Target, a DUF924-domain-containing protein: MTAAARTAANGSKAAATLGPNWVNQVLGLWYGQFGPSQWFTGGVDVDDKCRVHYNDIWECIGASPAPPHGNPNDLASYCSSTPRECFTDPQAALAGVIVYDQAPRNMFRRTARAFQTDAHALALSKYAVAKGLDKGLKPEEKMFLYMPYMHSEVLQDQEDAVVLFGTVGGDFQAEQDKFAKEHRDIIAKYGRFPHRNAVLGRESTPEEIKFLQDHDGFGQ

Starting binder, a nanobody: EVQLVESGGGVVQPGGSLRLSCAASGFDINVFVLYWYRQAAGIERELIAYIIDDEDIKYVDSVKGRFTISRDNSENTMYLQMNSLRAEDTGLYYCARRLGGPFFDIPPTLSPDHWGQGTLVTVSS

Predicted structure:
């Protein structure tokens, strides 16, 4: 990769497609227009709004590869196509995580693209936790900031998710605890999420097939 | 206090119809995945349908085309319209809920966190 090609793509795309208020755009939709029903049950209208408001931001900040190891100390190279200062305050980190983690799940359901920027989200979430950017967040903000841990197929990240989600508080604390432990138990047993196998082109084992049948309730 | 109250059960002949209601209180139904289960005598409860939103609804094969789940957010109530009833549809029908989430990668679990008391449906000649 030539320096000119890398510089032109990174600088031009990040500057051209991110408006000066992209953080407020992200959080304004997610918290200002959406609430629990949009977050937890969703719908076609919710997904359409995510596509309208988030797709260009997602393509801009997700264009570069995630850090190879998800290491918070590597965030500088992770953010090279997006100014590092974009993610250094609590609201910017939260907005970035929502765009990397949650937006693709709304925009690209039932495809591999739904998971394409999970590594970006996890690296940013780990960075935010390491820097204490989560400390002053509301329960609903912590829930989404920590979500990349729950979406990781690495057992240690799942163990960390159980701890973090135990601290969130708010109206859904008991449900969040249950979900975090359920995700951790799946990774502990299978080493991956069997529900992703089809869209990722991964062959399910007999045990995963049985798990999917038991938890889908509507196998063919 | 979270409550789910089923109603609309009764005795009906084969081929008949019933409409069950599940009135919810203490929570907003559009935040949760909602379920219908049924339990015949001597058998474990079986999931028969669930609704995440109006366009994300699932049924077991044995009720597809005969049963329709729906909800009315303004009345905080879920419904099950049961048509073409058969003897094997006899049982206690329960509604249940569990927190959903389009950001969770796994399907809704089959372990609801709250249950109604059930309404009896008897299909007999």
């Amino acid at each position: 990769m030539t320096a000119a090609a890398r510089t032109a793509a990174n600088g031009s795309k990040a500057a051209a497609t991110l408006g000066p208020n992209w953080v407020n755009q992200v959080l304004g939709l997610w918290y200002g227009q959406f609430g629990p029903s949009q977050w937890f049950t969703g719908g076609v209208d919710v997904d359409d709004k995510c596509r309208v408001h988030y797709n260009d931001i997602w393509e801009c900040i997700g264009a570069s590869p995630a850090p190879p190891h998800g290491n918070p100390n590597d965030l500088a190279s992770y953010c090279s196509s997006t100014p590092r200062e974009c993610f250094t305050d609590p609201q910017a980190a939260l907005a970035g995580v929502i765009v990397y983690d949650q937006a693709p799940r709304n925009m690209f359901r039932r495809t591999a693209r739904a998971f394409q920027t999970d590594a970006h989200a996890l690296a940013l979430s780990k960075y935010a936790v390491a820097k204490g950017l989560d400390k002053g967040l509301k329960p609903e903000e912590k829930m989404f900031l920590y979500m990349p841990y729950m979406h990781s197929e690495v057992l240690q990240d799942q163990e960390d998710a159980v701890v973090l989600f135990g601290t969130v508080g708010g109206d859904f604390q008991a449900e969040q605890d249950k979900f975090a432990k359920e995700h951790r138990d799946i990774i502990a047993k299978y080493g991956r999420f069997p529900h992703r196998n089809a869209v990722l082109g991964r062959e399910s084992t007999p045990e995963e097939i049985k798990f999917l049948q038991d938890h889908d309730g509507f196998g063919q | 206090e979270v409550q789910l109250v089923e109603s609309g059960g009764g005795v009906v002949q084969p081929g008949g119809s019933l409409r069950l209601s599940c009135a919810a209180s203490g929570f907003d139904i559009n935040v949760f995945v909602l379920y219908w289960y049924r339990q015949a005598a001597g058998i474990e409860r079986e999931l028969i349908a669930y609704i995440i939103d109006d366009e994300d609804i699932k049924y077991v094969d044995s009720v597809k085309g005969r049963f329709t789940i729906s909800r009315d957010n303004s009345e905080n109530t879920m419904y099950l319209q049961m048509n073409s009833l058969r003897a094997e549809d006899t049982g206690l029908y329960y509604c249940a809920r569990r927190l959903g989430g389009p950001f969770f990668d796994i399907p809704p679990t089959l372990s609801p966190d709250h249950w109604g008391q059930g309404t009896l449906v008897t299909v007999s000649s």

The site is largely helical. The binder's CDR3 lies against target Phe40, Phe179 and His183 and pairs with charged residues nearby, while CDR1 meets target Pro36 and Ser37, and CDR2 reaches target Thr41 and Phe218. Numbering is sequential along each chain, not by an antibody scheme. All structures and outcomes here are computed predictions, untested by experiment.

## Candidate 1

Problem: Before F32Y + G101W + D105E goes on the order sheet, does it hurt binding?

Solution: No, it is predicted to help, and this becomes the incumbent, the best design so far. Binder Trp101 keeps glycine's backbone hydrogen bond to target Phe40 and adds packing against Phe40, Met147, Met150 and Phe179. Binder Glu105 retains the salt bridges to target Arg105 and Arg196 and also reaches His151, His183 and His195. Binder residue 32 stays peripheral. Filling hydrophobic space plausibly helps, though no mutation is tested alone.

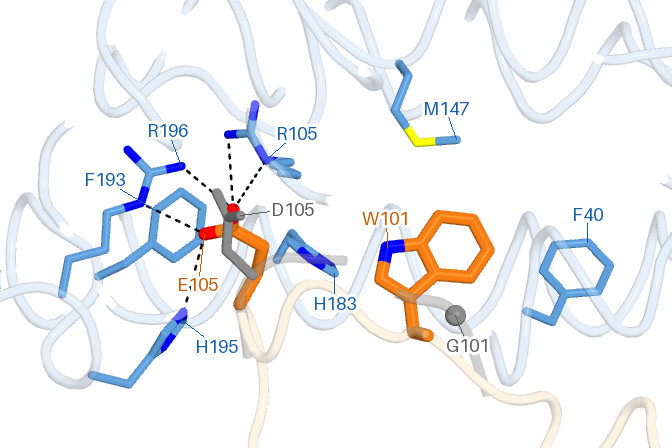
D105E + G101W, with old side chains gray, new ones orange, and target residues including Phe40, Met147 and Arg196 blue. The close-ups each come from a single predicted structure, whose polar contacts are dashed; a bond that most other predictions lack is treated as absent in the text.

## Candidate 2

Problem: Is P108T + L110H likely to make the binder stickier?

Solution: No, predicted binding is about unchanged, and the incumbent stays. Binder residue 108 has no lasting contact as proline or threonine, and His110 rests against target His215 just as leucine does.

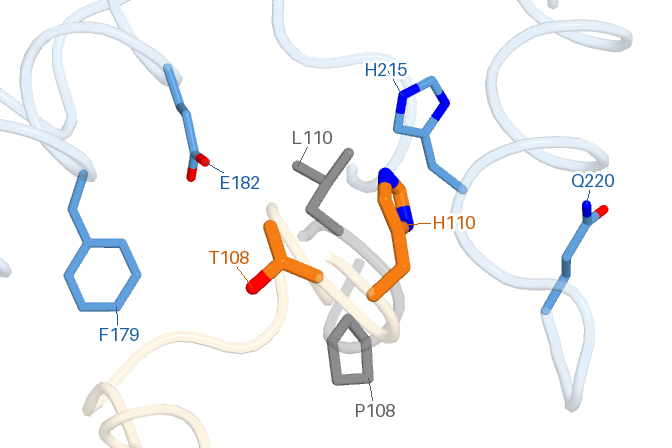
L110H + P108T with target Phe179, Glu182, His215 and Gln220.

## Candidate 3

Problem: Is binding impaired by D53A + E105D?

Solution: Not at all; predicted binding is enhanced, and both mutations carry forward. Binder Asp105 keeps the salt bridge to target Arg196 and gains Phe193, but gives up target Arg105 and the histidines, so its contacts do not readily explain the gain. Binder Ala53 removes a charge that only skims target Thr41 to Gly43, perhaps sparing the cost of stripping water from an unpaired carboxylate.

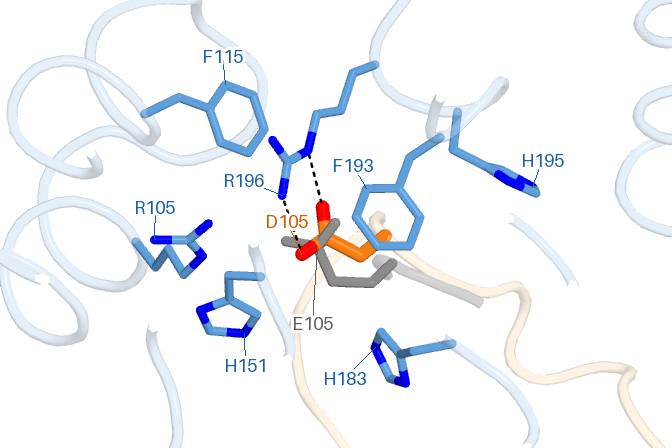
E105D with target Arg105, Phe193, His195 and Arg196.

## Candidate 4

Problem: My supervisor asks: is the R98T + T109S version a better binder than the incumbent?

Solution: No, it is predicted to be poorer. Binder Thr98 loses arginine's salt bridge to target Glu182 and its packing against Phe179. Binder residue 109 trades target His215 for hydrogen bonds to Lys178 and Glu182, and binder Pro107 leaves target Phe211 and His215. Either mutation could be responsible.

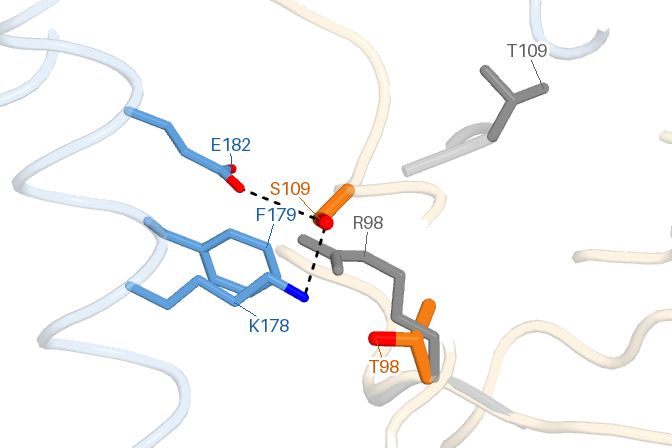
T109S + R98T with target Lys178, Phe179 and Glu182, the old binder overlaid on the new pose.

## Candidate 5

Problem: Before I order E55D + S111P, does it hurt binding?

Solution: No, it is essentially neutral in the prediction, so the incumbent stands. Binder Asp55 loses target Gly43 but still hydrogen-bonds to the Val44 backbone. Binder Pro111 gives up serine's backbone hydrogen bond to target Lys178, which appears dispensable.

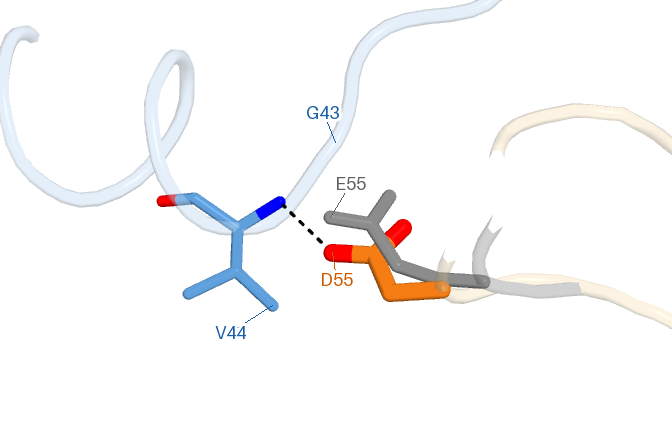
E55D with target Gly43 and Val44.

## Candidate 6

Problem: Should N30L + V31W make the binder stickier?

Solution: No, expected binding is much the same, and neither mutation is kept. Binder Leu30 preserves the backbone hydrogen bond to target Thr41 and adds contact with Ser37. Binder Trp31 covers target Pro36, Ser37 and Phe172 as valine does, but misses Phe40, so its bulk brings no new partner.

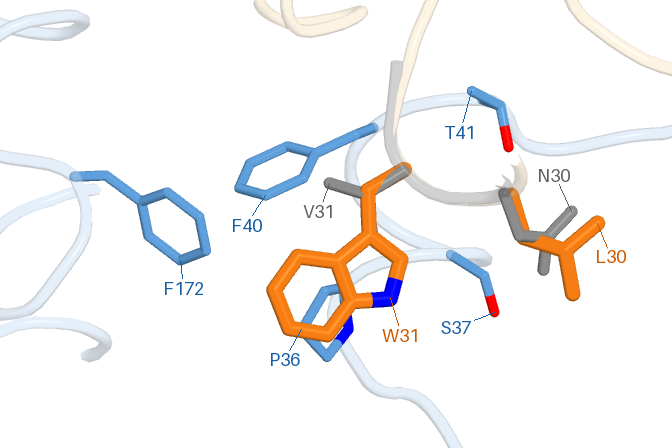
V31W + N30L with target Pro36, Ser37, Thr41 and Phe172.

## Candidate 7

Problem: Does Y32W + L110V impair binding?

Solution: Yes, modelled binding is impaired. Binder Trp32 exchanges tyrosine's hydrogen bond to target Glu175 for packing against Phe172 and Glu175, while binder Val110 loosens contact with target Glu182. The binder's CDR3 also loses backbone hydrogen bonds to target Phe40 and Arg109, suggesting that the pair unsettles this loop.

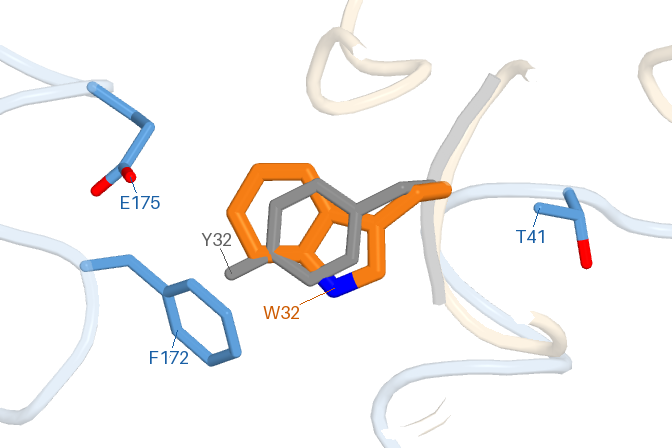
Y32W with target Thr41, Phe172 and Glu175.

## Candidate 8

Problem: Could you check whether L99M + F104R + T109H binds better than the incumbent?

Solution: It is predicted to bind more poorly. Binder Met99 keeps leucine's partners, and His109 still engages target His215. Binder Arg104, however, replaces a lightly contacting ring with a positive charge near target Arg109. Repulsion is a plausible cause, though it is not isolated.

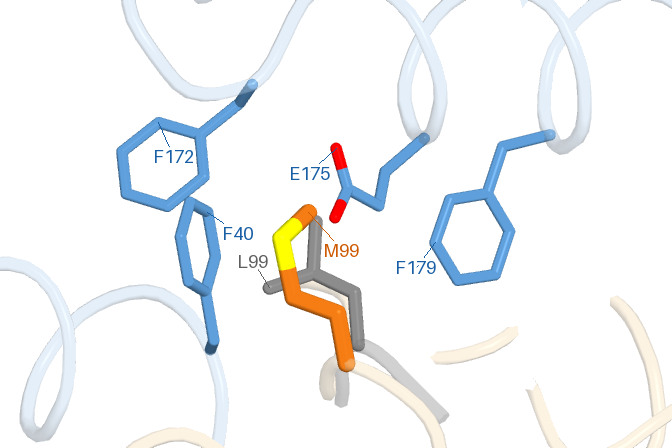
L99M with target Phe40, Phe172, Glu175 and Phe179.

## Candidate 9

Problem: Before Y32L + Y50R + F103V is ordered, does it hurt binding?

Solution: Yes, predicted binding suffers greatly. Binder Leu32 cannot make tyrosine's hydrogen bond to target Glu175, and binder Arg50 nearly loses target Phe218. Binder Val103 meets target Thr41 instead of Gln102 and Arg105. Each lost aromatic ring takes contacts with it, so the cost may be shared.

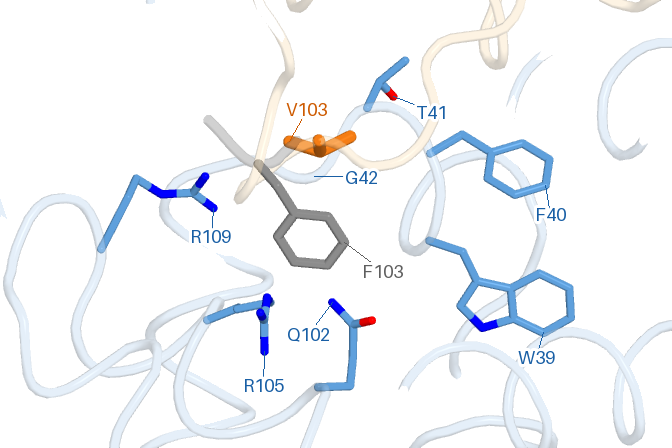
F103V with target Thr41, Gln102 and Arg105.

## Candidate 10

Problem: Is G100N + P102L likely to give a stickier binder?

Solution: No, it is expected to be less sticky. Binder Asn100 gains a hydrogen bond to the target Phe40 backbone, but binder Trp101 loses its own. Binder Leu102 forfeits proline's packing against target Phe40 and Thr41 and its backbone bond to Arg109. Flexible glycine and rigid proline may together set the loop's shape.

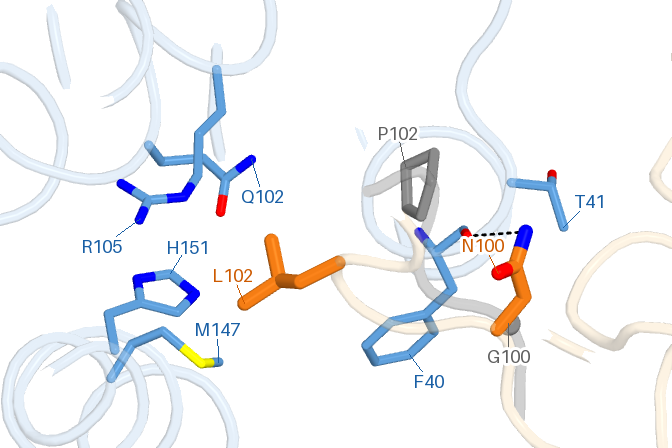
P102L + G100N with target Phe40, Thr41 and Gln102, the old binder overlaid on the new pose.

## Candidate 11

Problem: Is binding impaired by E55R + D105R + L110I?

Solution: Yes, it is predicted to weaken. Charge reversal at binder position 105 removes the salt bridge to target Arg196 and places arginine beside target Arg110. Binder Arg55 trades target Val44 for Thr41, binder Ile110 loses touch with the target, and the pose shifts. The charge mismatch is the likeliest contributor.

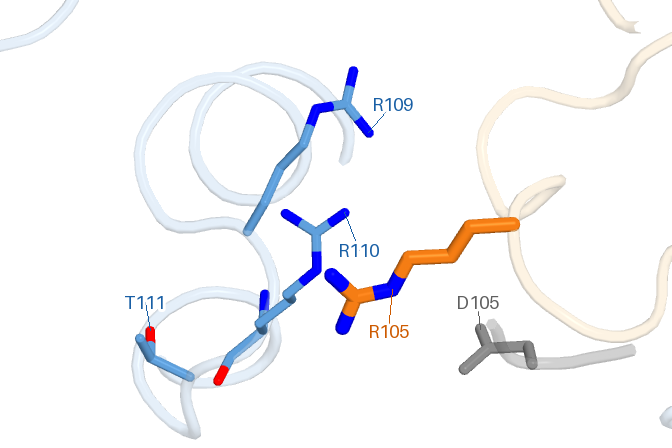
D105R with target Arg109, Arg110 and Thr111, the old binder overlaid on the new pose.

## Candidate 12

Problem: My supervisor wants to know: does Y59L + R98H outdo the incumbent?

Solution: No, it is computed to be a poorer binder. Binder residue 59 only grazes target Phe218 either way. Binder His98 keeps target Phe179 but reduces the Glu182 salt bridge to a hydrogen bond, and binder Leu99 slips off target Phe179. Together with candidate 4, this suggests that arginine's charge and reach matter.

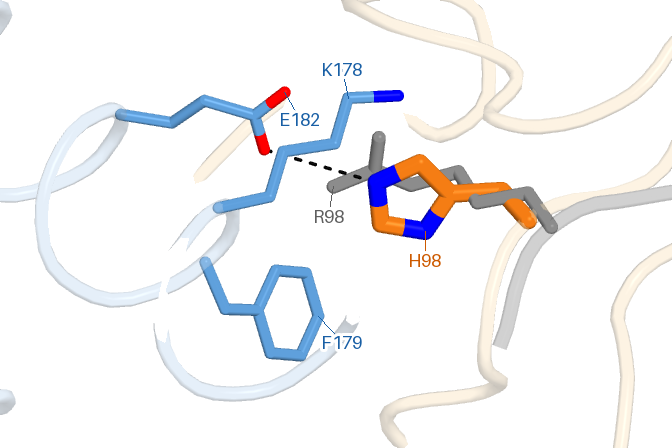
R98H with target Lys178, Phe179 and Glu182.

## Candidate 13

Problem: Before I add L99S + G100N to the order, does it hurt binding?

Solution: Yes, predicted binding suffers badly. Binder Leu99 nestles among target Phe40, Phe172 and Phe179, whereas small, polar serine keeps only the contact with Glu175. Binder Asn100 merely brushes target Phe40, and the loop loses backbone bonds to target Phe40, Arg109 and Lys178. Lost hydrophobic packing probably compounds a disturbed loop.

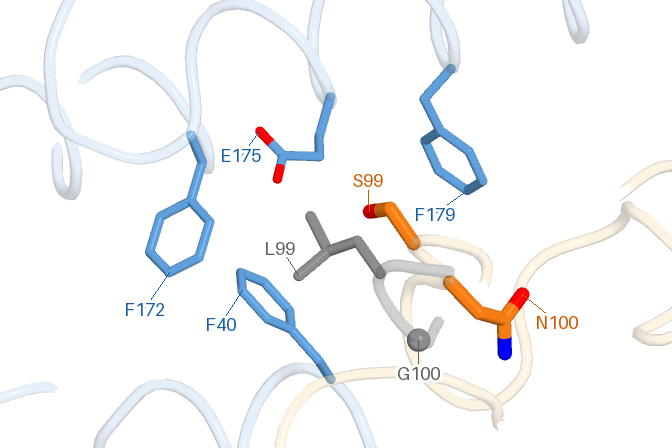
L99S + G100N with target Phe40, Phe172, Glu175 and Phe179.

## Candidate 14

Problem: Is the binder likely to be stickier with N30Y + F104T?

Solution: No, the prediction is less sticky. Binder Tyr30 keeps the backbone bond to target Thr41 and adds Ser37, as leucine does in candidate 6. Binder residue 104 makes little contact before or after, so the cost may be indirect: binder Pro102 loses its bond to target Arg109, and binder Phe103 leaves target Arg105.

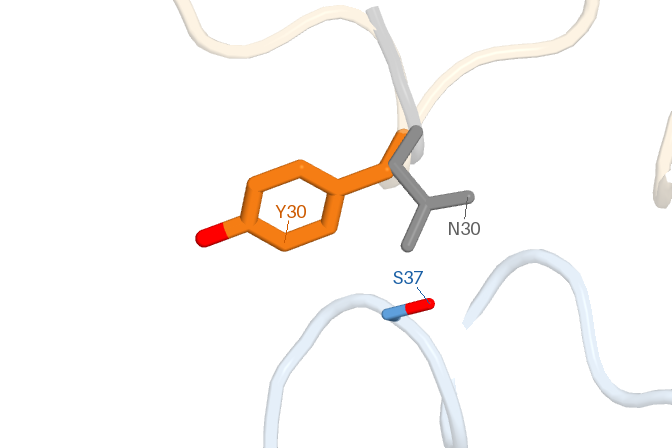
N30Y with target Ser37.

## Candidate 15

Problem: Does A53N + W101Y impair binding?

Solution: Not at all; predicted binding is enhanced, making this the incumbent. Where alanine scarcely reaches target Thr41, binder Asn53 hydrogen-bonds to its backbone. Binder Tyr101 gives up packing against target Phe40 and Met147, but keeps Phe179 and the Phe40 backbone bond, gains His183 and hydrogen-bonds to His151. A ring with a polar tip seems to suit this partly polar pocket, though either mutation may supply the gain.

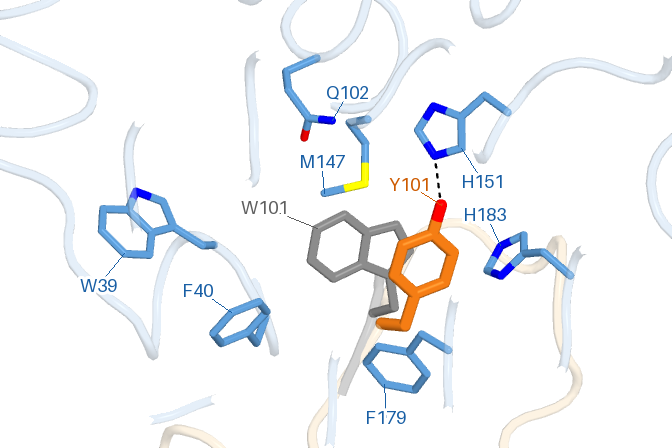
W101Y with target Phe40, His151, Phe179 and His183.

## What the target wants

Candidate 15 is the best overall. It differs from the start by F32Y + D53N + G101Y and is predicted to bind far better.

Final sequence: EVQLVESGGGVVQPGGSLRLSCAASGFDINVYVLYWYRQAAGIERELIAYIINDEDIKYVDSVKGRFTISRDNSENTMYLQMNSLRAEDTGLYYCARRLGYPFFDIPPTLSPDHWGQGTLVTVSS

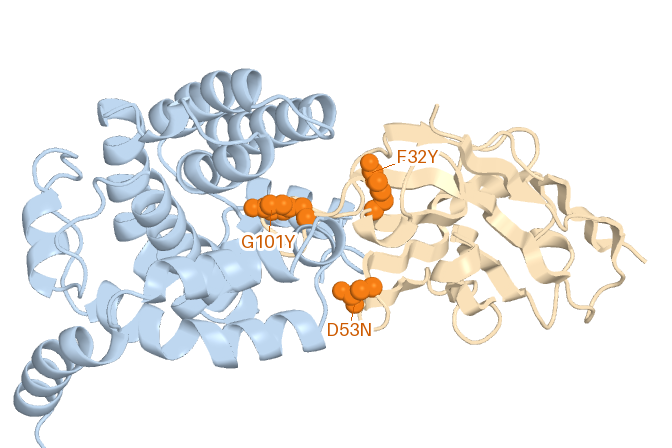
The final complex, with the target pale blue, the binder pale orange and side chains that differ from the start as orange spheres.

The predictions favor an interface carried by CDR3, although paired and tripled mutations leave individual roles inferred. The binder does best with hydrophobic Leu99 among the target's phenylalanines and an aromatic residue at 101, where tyrosine also reaches target His151. Charges should complement the site: binder Arg98 for target Glu182, and an acid at binder position 105 for target Arg196. Binder Gly100, Pro102, Phe103 and Phe104 appear to hold the loop against target Phe40, Arg105 and Arg109. Outside CDR3, the favored binder has Tyr32, Tyr50 against target Phe218, and uncharged Asn53 beside target Thr41.

Binder positions 30, 31, 55, 108, 110 and 111 tolerate some substitution without gain. The predictions argue against positive charge at binder positions 104 and 105, small side chains at 99 and 103, and mutations that break the loop's backbone hydrogen bonds to target Phe40 and Arg109.